Researcher: The target is the IrrE N-terminal-like domain-containing protein from Megasphaera; the sequence may be one domain of it.

Target sequence: MIYDTMLKLCDDEHIIVSYENFKPPLNGLYLSCDGLHTIMLAASIRDNYPLRNVVFAEELGHHFTLAGNNLPQEHWNRLHRYNFTKDEARAIRWAAEYLIPYDQLMQAGYEDITTIPALAEYFEVTPNFVAYRLTLPDVQKIRYREIV

Starting binder, our first template: MRLLYNPEDGSYYLLHGGGFVELPGLESLPPEELFDVILSVIEPFRRYVEAVERRLGVRFAPSPDPDDLDLDPDAFVAAVERLRRRR

The predicted pose of the binder on its target:
């Protein structure tokens, strides 16, 4: 189960995972300061496995794509605050490649699992997340080769 | 605890104890719903800041900003409406 794999990855990375009573639409948060890493997931998505997997991987994406400690004094500078918002796309891309690796996407194709709903079921993620994964360059290069 | 808004990306930032958390994707929420979301983050975020304080052996100063979050719903809604009307 990919969820258990992500929990093990959190153990290896010293990330504390918790479920919190966040209100929709907030599904998760990643917090890190001086080596204290925390992923907080909304309790409301605990039993929505595809969404939970996507949100969890996105928070892990923040961990792996966010550089260094975020000391408070440096983050109060207005220029540095704007730089934080640009890392969201990097975190989401990391999550998409992590949950839907290129080689496993190819294996699904060999098994004739090729529609967005079928791929979402195969990878246990949301259909919109599959749609996003299929837009990424590594997949788009395959589609060009198949046409030619 | 202080709430900041960046209109360029639509994100809110919650600041406390020298730390912050980014809350993306909340720009379109009615202010009353935003209040409920922010309220649900306050205690988990406070617990996290306290854990950082214990790890470092320090106590972070309270925010010096006079615009600390008011847990009164009407005051919060008014503040959000002012932030969103900023030109």
């Amino acid at each position: 189960m990919i969820y258990d794999t992500m929990l093990k990855l959190c153990d290896d990375e010293h990330i504390i995972v918790s479920y919190e009573n966040f209100k929709p639409p907030l599904n998760g948060l990643y917090l890190s300061c001086d080596g204290l890493h925390t992923i907080m997931l909304a309790a409301s998505i605990r039993d929505n496995y595809p969404l939970r997997n996507v949100v969890f991987a996105e928070e892990l994406g923040h961990h792996f794509t966010l550089a260094g400690n975020n000391l408070p004094q440096e983050h109060w500078n207005r220029l540095h605050r704007y730089n934080f918002t640009k890392d969201e796309a990097r975190a989401i891309r990391w999550a998409a490649e992590y949950l839907i690796p290129y080689d496993q996407l190819m294996q699904a194709g060999y098994e004739d699992i090729t529609t967005i709903p079928a791929l979402a079921e195969y990878f246990e993620v949301t259909p919109n997340f599959v749609a996003y994964r299929l837009t990424l360059p590594d997949v788009q290069k395959i589609r060009y080769r198949e046409i030619v | 605890m202080r709430l900041l808004y960046n209109p360029e990306d639509g994100s809110y930032y919650l600041l406390h104890g020298g730390g912050f958390v980014e809350l993306p994707g909340l720009e379109s929420l009615p202010p009353e719903e935003l209040f409920d979301v922010i309220l649900s983050v306050i205690e988990p975020f406070r617990r996290y800041v306290e854990a950082v304080e214990r790890r470092l052996g320090v106590r972070f100063a309270p925010s010096p900003d006079p615009d600390d979050l008011d847990l009164d719903p009407d005051a919060f809604v008014a503040a959000v409406e002012r932030l969103r009307r900023r030109r």

Nothing here is measured: the complexes are predicted structures, and each change is judged by how good its predicted interface looks. What does the first step, Asp9→Ser + Pro44→Tyr, do?

Modeller: Predicted affinity is much lower, so the template stays. In it, Asp9, in a loop, hydrogen-bonds to the target's Thr85, and Pro44, on the first helix, rests against the target's Glu20, Phe22 and Met40. With both changed, the model settles on no trustworthy arrangement, so no new contacts can be read. Tyrosine is much larger than proline and may not fit that spot, but Asp9→Ser could share the blame.

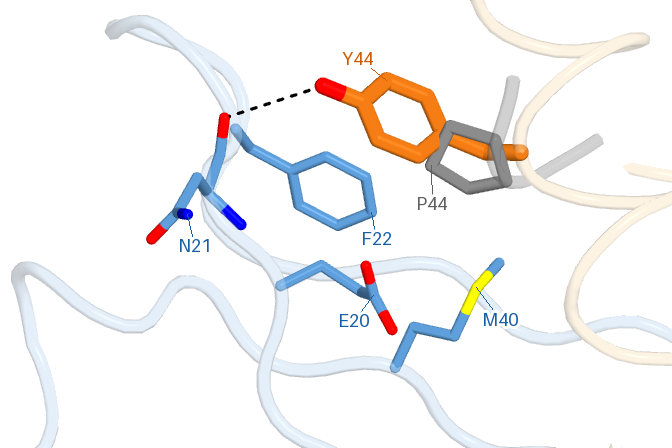
Pro44→Tyr near the target's Glu20, Asn21, Phe22 and Met40, with the old side chain in gray, the new one in orange and the target in blue. Only one of the repeated predictions is pictured each time, with dashes for its possible hydrogen bonds; some don't hold up in repeat predictions, and the text doesn't count them.

Researcher: Next, Glu22→Gln + Tyr48→Lys?

Modeller: This pair is predicted to bind worse. Tyr48, mid-helix, lies over the target's Leu31, Ser32, Leu36 and Thr38, and its side chain hydrogen-bonds to the backbone of Ser32, Cys33 and Leu36. Lys48 reaches Ser18 and Met40 instead. Gln22, on a strand, makes only light contacts. The binder shifts, and Asn6 and Tyr13 gain contacts with the target's His80, Tyr82 and Phe84, yet the ranking still drops. Lysine has no aromatic ring to cover that largely greasy patch, which is a likely part of the reason.

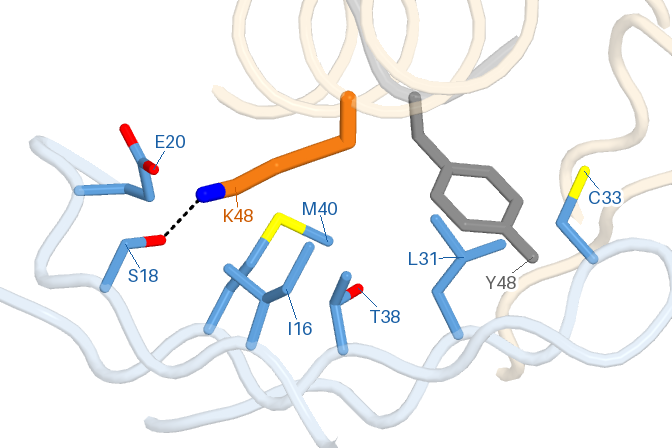
Tyr48→Lys, with the target's Ser18, Leu31, Cys33, Thr38 and Met40 among the residues drawn.

Researcher: And Leu4→Tyr + Pro44→His, again from the template?

Modeller: Predicted binding is strongly reduced. Leu4, on the first strand, has no steady target contact to lose, whereas Pro44 has its place against Glu20, Phe22 and Met40. Once more the prediction gives no dependable pose. Histidine, like tyrosine, puts a bulkier ring where proline was, so crowding is a plausible cause, though Leu4→Tyr is not ruled out.

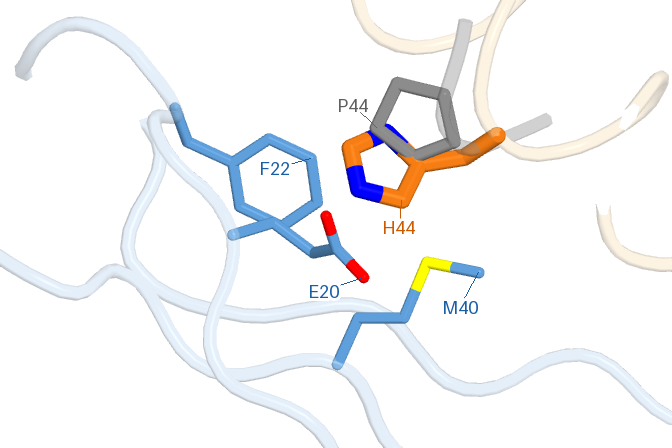
Pro44→His near the target's Glu20, Phe22 and Met40, with the variant laid onto the earlier design's pose.

Researcher: Glu22→Asp + Phe45→Tyr looks gentler. Is it?

Modeller: It still ranks lower. Glu22 leans on the target's Thr85; the shorter Asp22 only grazes Leu29 and Phe84. On the helix, Tyr45 gains a contact with Leu31 that Phe45 hardly had, but the binder's Leu23 loses its hold on Leu29. Aspartate's shorter reach may matter, although the two changes cannot be separated.

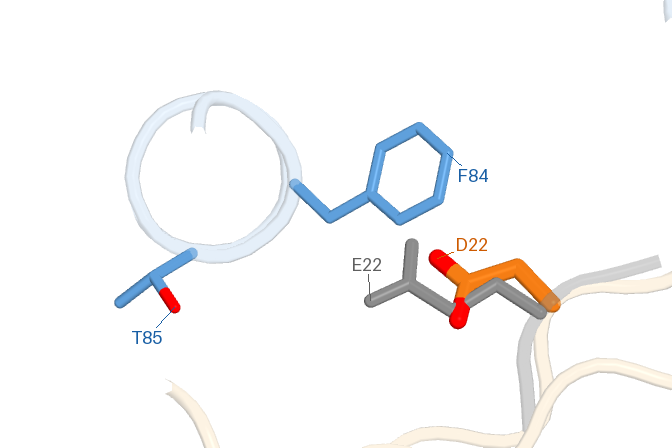
Glu22→Asp beside the target's Phe84 and Thr85.

Researcher: What about Phe20→Met + Tyr48→Gln?

Modeller: Predicted affinity falls a long way. Phe20, on the third strand, lies against the target's His75 and Phe84. Met20 gives those up, keeping only a backbone-to-backbone hydrogen bond with Ser32. Gln48 trades tyrosine's contacts for Ser18, Thr38 and Met40. The pose shifts, and Glu22 ends up near Glu88, a like charge. Two aromatic rings are gone at once, which probably hurts, but the shares are unknown.

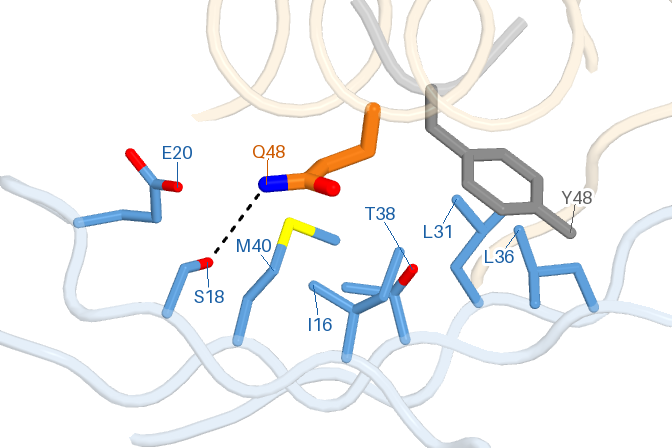
Tyr48→Gln, with the target's Ser18, Leu31, Leu36, Thr38 and Met40 among the residues drawn.

Researcher: Does a smaller ring serve at 48? The step is Leu15→Arg + Tyr48→His.

Modeller: The pair is predicted to be harmful, though not drastically. His48 still touches Leu31 and Leu36 and hydrogen-bonds to Thr38, but the hydrogen bonds to the target's backbone disappear. Arg15, on the second strand, no longer holds Trp76 as Leu15 did. Histidine is smaller and more polar than tyrosine, so it may cover the patch less well.

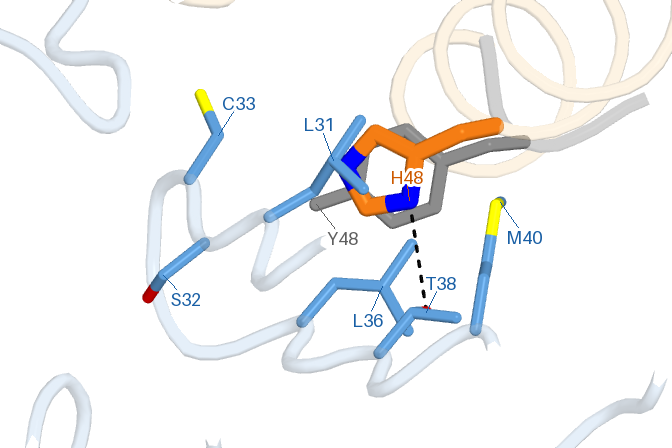
Tyr48→His among the target's Leu31, Ser32, Cys33, Leu36, Thr38 and Met40.

Researcher: Now a trim of two greasy side chains: Leu23→Val + Leu56→Val.

Modeller: Predicted binding is reduced. Leu23, on the third strand, sits on the target's Leu29; Val23 meets Leu26 instead. Val56, near the helix's end, keeps Leu56's contact with Asp34. The binder's Val41 and Arg55 even gain contacts, with Leu29 and Gly35. The contact list therefore doesn't explain the drop; a poorer fill by the smaller side chains is only a guess.

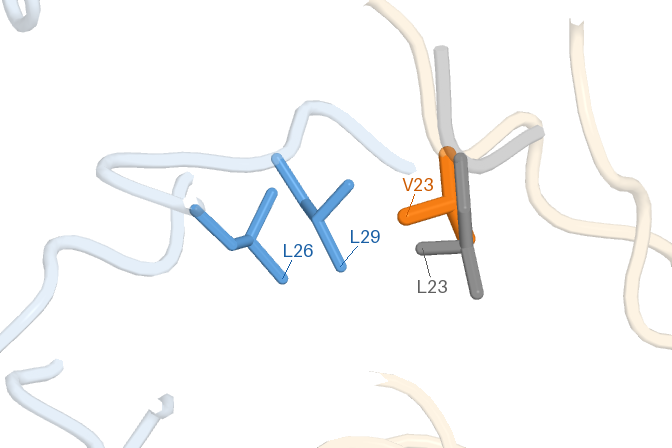
Leu23→Val beside the target's Leu26 and Leu29.

Researcher: The opposite direction, then: Phe20→Trp + Ser40→Trp?

Modeller: It ranks far lower. Trp20 keeps Phe84 but loses His75. Ser40, near the start of the helix, touches Phe22 and Lys23 and hydrogen-bonds to Lys23's backbone; Trp40 touches Asn21 and Lys23 without that bond. The pose shifts, and the binder's Val37 comes off Lys23. Serine's spot is probably too tight for so large a ring, but Trp20 changes too.

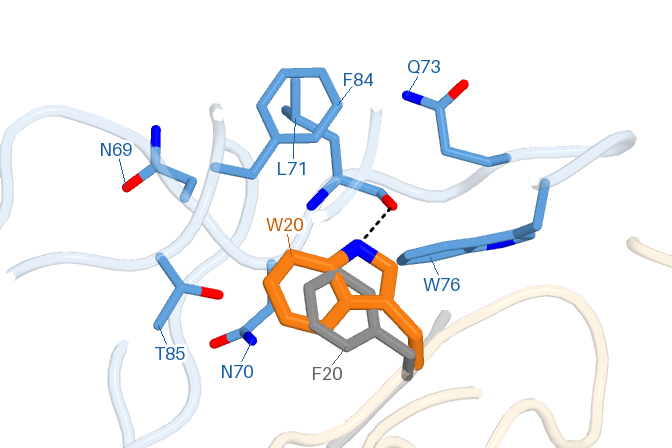
Phe20→Trp, with the target's Asn69, Gln73, Trp76 and Phe84 among the residues drawn.

Researcher: Gly18→Leu + Leu23→Tyr?

Modeller: Predicted affinity is lower. Gly18, in a loop, lightly touches the target's Pro72 and Trp76, and Leu23 holds Leu29. After the change the binder shifts, and neither new side chain finds a steady partner. Tyrosine is larger and more polar than leucine, so it may suit the space by Leu29 poorly.

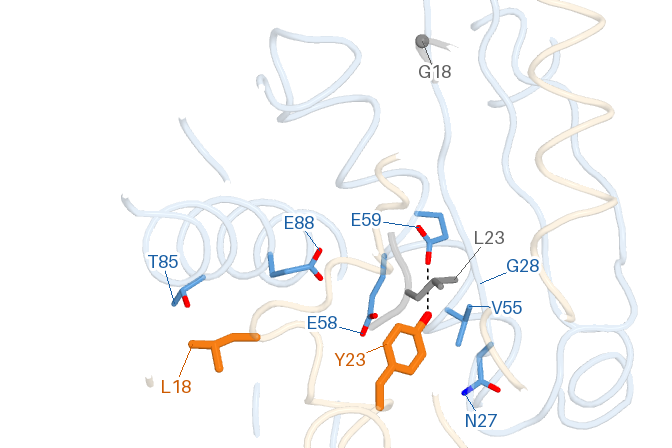
Leu23→Tyr and Gly18→Leu, with the old binder laid onto the new pose and the target's Asn27, Gly28, Glu59 and Glu88 among the residues drawn.

Researcher: And a charge at 23, in Leu23→Arg + Arg47→Lys?

Modeller: This one is predicted to bind much worse. Arg23 merely brushes Pro25 and leaves Leu29 behind. Lys47, on the helix, keeps the positive charge but not Arg47's salt bridge with the target's Glu20. The binder also sits differently overall. A charged side chain is a poor substitute for leucine against a greasy neighbor, which may be part of the cost.

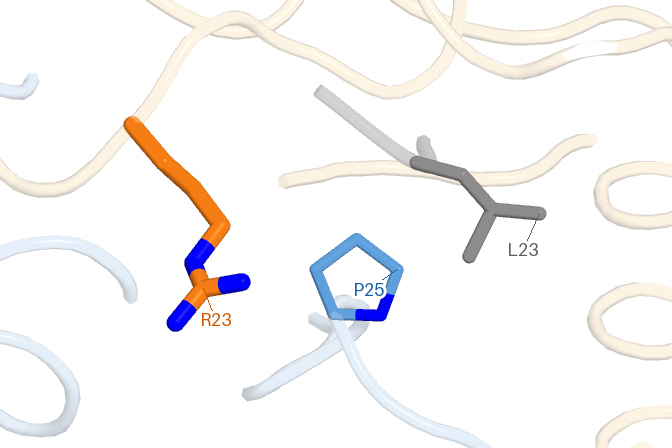
Leu23→Arg near the target's Pro25, with the old binder laid onto the new pose.

Researcher: Glu22→His + Arg47→Asn removes that salt bridge as well. What happens?

Modeller: Predicted binding is essentially unchanged, and the template stays. Asn47 has no steady contact, so the bond to Glu20 is lost. His22, however, lies against Phe84 and Glu88 and hydrogen-bonds to Glu88. That gain may offset the loss; at least, losing the Glu20 salt bridge need not be ruinous.

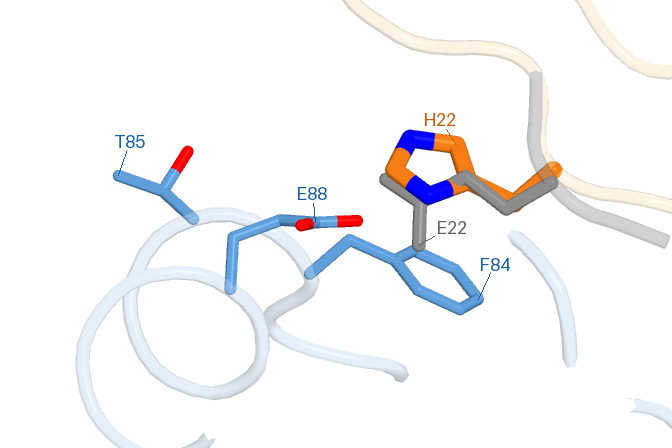
Glu22→His near the target's Phe84, Thr85 and Glu88.

Researcher: Val21→Leu + Ser40→Arg?

Modeller: Predicted affinity drops sharply. Val21, on the third strand, touches the target's Leu29 and Leu31, while Ser40 holds Phe22 and Lys23. The variant has no reliable pose, so its contacts can't be compared. Arg40 would bring bulk and a positive charge close to Lys23, itself positive, a plausible problem that Val21→Leu may compound.

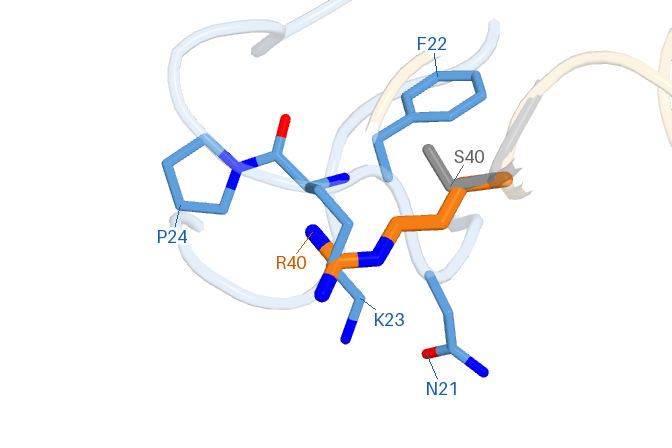
Ser40→Arg near the target's Asn21, Phe22, Lys23 and Pro24, with the variant laid onto the earlier design's pose.

Researcher: Then Val41→Ser + Leu56→Tyr.

Modeller: It is predicted to be very harmful. Val41 covers the target's Phe22 from the helix, and Leu56 touches Asp34. Here too the model commits to no clear arrangement. Serine is smaller and polar, so it likely covers Phe22 less well, but nothing separates it from Leu56→Tyr.

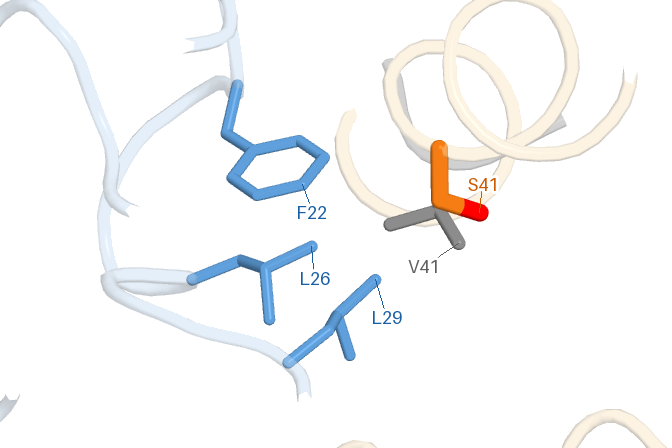
Val41→Ser near the target's Phe22, Leu26 and Leu29.

Researcher: A closer relative of leucine: Leu23→Met + Leu56→Asp?

Modeller: Still lower in the ranking. Met23 only skims Leu29, and Asp56 loses the contact with Asp34, perhaps because like charges repel. The pose shifts, bringing the binder's Tyr13 to Phe84 and Phe20 to Pro72, without rescuing the prediction.

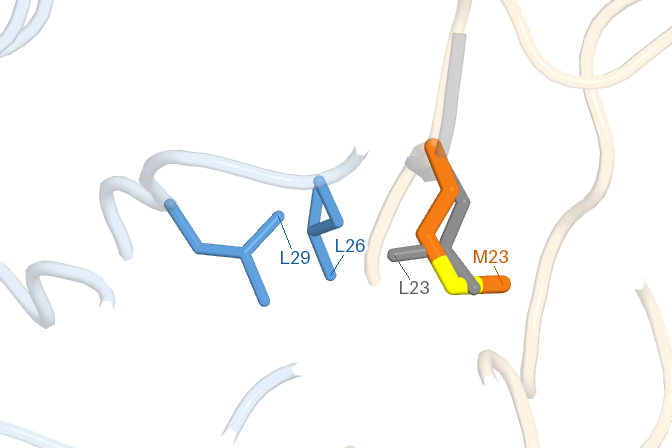
Leu23→Met beside the target's Leu26 and Leu29.

Researcher: Glu22→Gln + Pro44→Tyr puts two earlier changes together. How does it do?

Modeller: Much worse than the template, by prediction. Again there is no pose to trust, so the fate of Pro44's contacts with Glu20, Phe22 and Met40 is unknown. Tyr44 has now failed to give a clear pose with two different partners, which points toward the bulky ring without proving it.

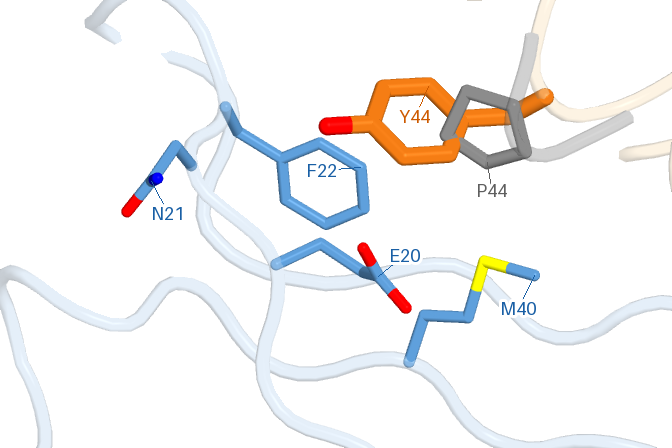
Pro44→Tyr near the target's Glu20, Asn21, Phe22 and Met40.

Researcher: Leu15→Lys + Arg55→His?

Modeller: The pair is predicted to be harmless, with no gain to carry forward. Lys15 lets go of the target's Trp76. Arg55, late in the helix, hydrogen-bonds to Asp34's backbone; His55 swaps that for contact with Leu36. The prediction may depend little on either original contact, or the new one may compensate.

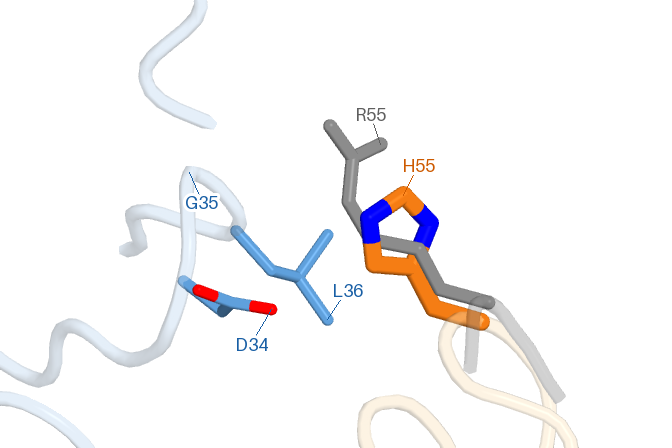
Arg55→His near the target's Asp34, Gly35 and Leu36.

Researcher: Gly18→Arg + Gly19→Ala?

Modeller: Predicted affinity is higher, and this variant becomes the template. Gly18 offered only light touches; Arg18 forms a salt bridge with the target's Asp34. Ala19, at the start of the third strand, now grazes Cys33. The pose shifts, and the binder's Phe45 gains Leu31. Opposite charges pairing up is the likeliest help, though Ala19 comes along with it.

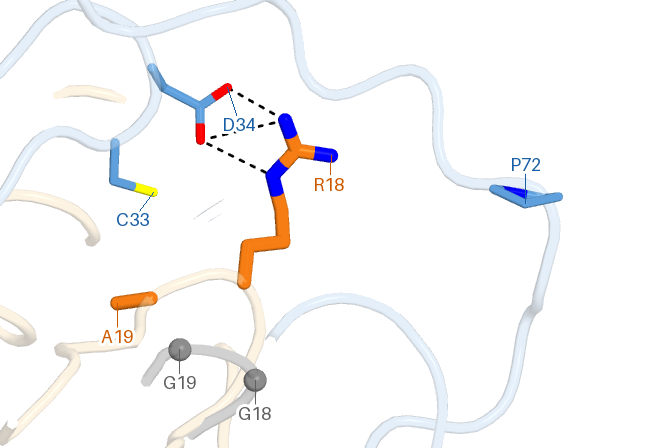
Gly18→Arg and Gly19→Ala near the target's Cys33, Asp34 and Pro72.

Researcher: From that new template, Glu22→Pro + Ala51→Glu?

Modeller: Predicted binding is about the same, so the template doesn't move. Pro22 rests on Phe84, where Glu22 had only light contacts, and Glu51, on the helix, gains Leu36. The binder's Pro24 also picks up Leu26 and Phe84. Against that, Phe20 loses Phe84 and Arg55 loses its bond to Asp34's backbone. Gains and losses may simply cancel.

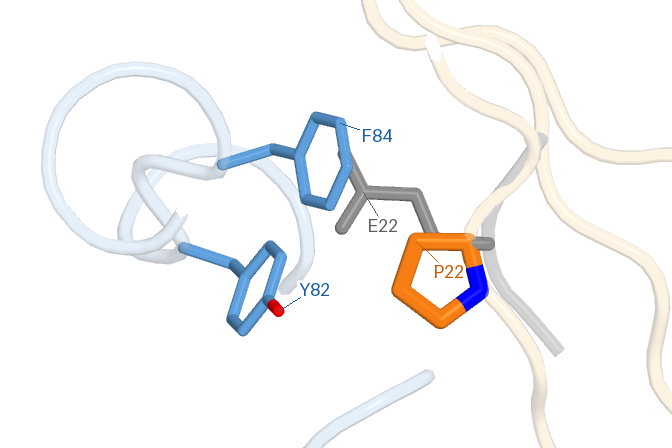
Glu22→Pro near the target's Tyr82 and Phe84.

Researcher: And Pro24→Arg + Ser40→Thr?

Modeller: It ranks higher and replaces the template. Pro24, in the loop after the third strand, merely brushed Glu88. Arg24 forms a salt bridge with the target's Glu59 and both touches and hydrogen-bonds to His62. Thr40 keeps all of Ser40's contacts, including the bond to Lys23's backbone. The pose shifts: Phe20 leaves Phe84, while Arg2 and Leu4 gain Leu79, His80 and Arg81. The new charge pair probably helps, but Thr40's share is unknown.

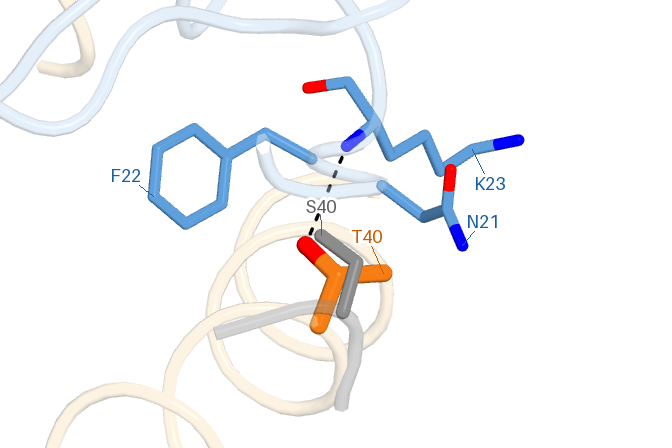
Ser40→Thr near the target's Asn21, Phe22 and Lys23.

Researcher: So which design is best overall?

Modeller: This last one, carrying Gly18→Arg, Gly19→Ala, Pro24→Arg and Ser40→Thr. Its predicted affinity is far higher than the starting binder's.

Final binder: MRLLYNPEDGSYYLLHGRAFVELRGLESLPPEELFDVILTVIEPFRRYVEAVERRLGVRFAPSPDPDDLDLDPDAFVAAVERLRRRR

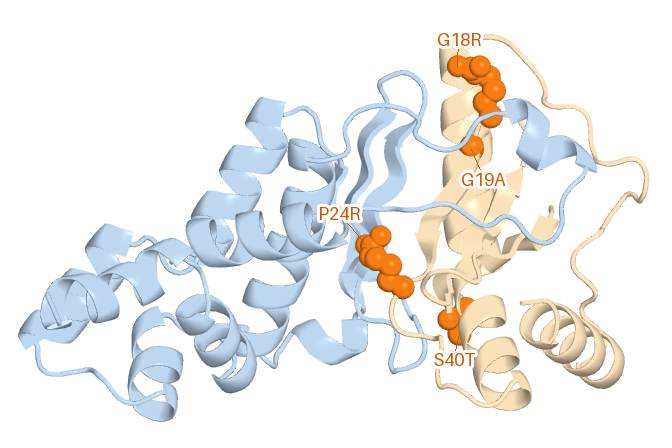
The whole final complex, target pale blue and binder pale orange, with the side chains that differ from the start as orange spheres.

Researcher: What does this target want from a binder?

Modeller: The predictions favor a helix that lays mostly greasy side chains over the target's Phe22, Leu31, Leu36 and Met40. Tyr48 is central: it combines a ring with hydrogen bonds to the target's backbone, and lysine, glutamine and histidine all came in steps that ranked lower. Pro44 looks best left alone, since every step with a larger ring there lost its clear pose. Position 40 seems to want a small hydroxyl side chain: serine and threonine both work, while steps with tryptophan or arginine fell far.

On the third strand, keep Leu23 against Leu29; valine, methionine, tyrosine and arginine all appeared in losing pairs. Phe20 also seems worth keeping, as the methionine and tryptophan steps dropped sharply. Position 22 is more forgiving, with histidine and proline both in neutral steps.

In the loops, arginines that can reach an acidic target residue look favorable, as at 18 with Asp34 and 24 with Glu59. Charge needs a partner, though: Arg23 found none. Nor is every salt bridge essential, since one step lost Arg47's without a drop. Because every step paired two changes, these remain leanings, and whether any of these designs truly binds is unknown.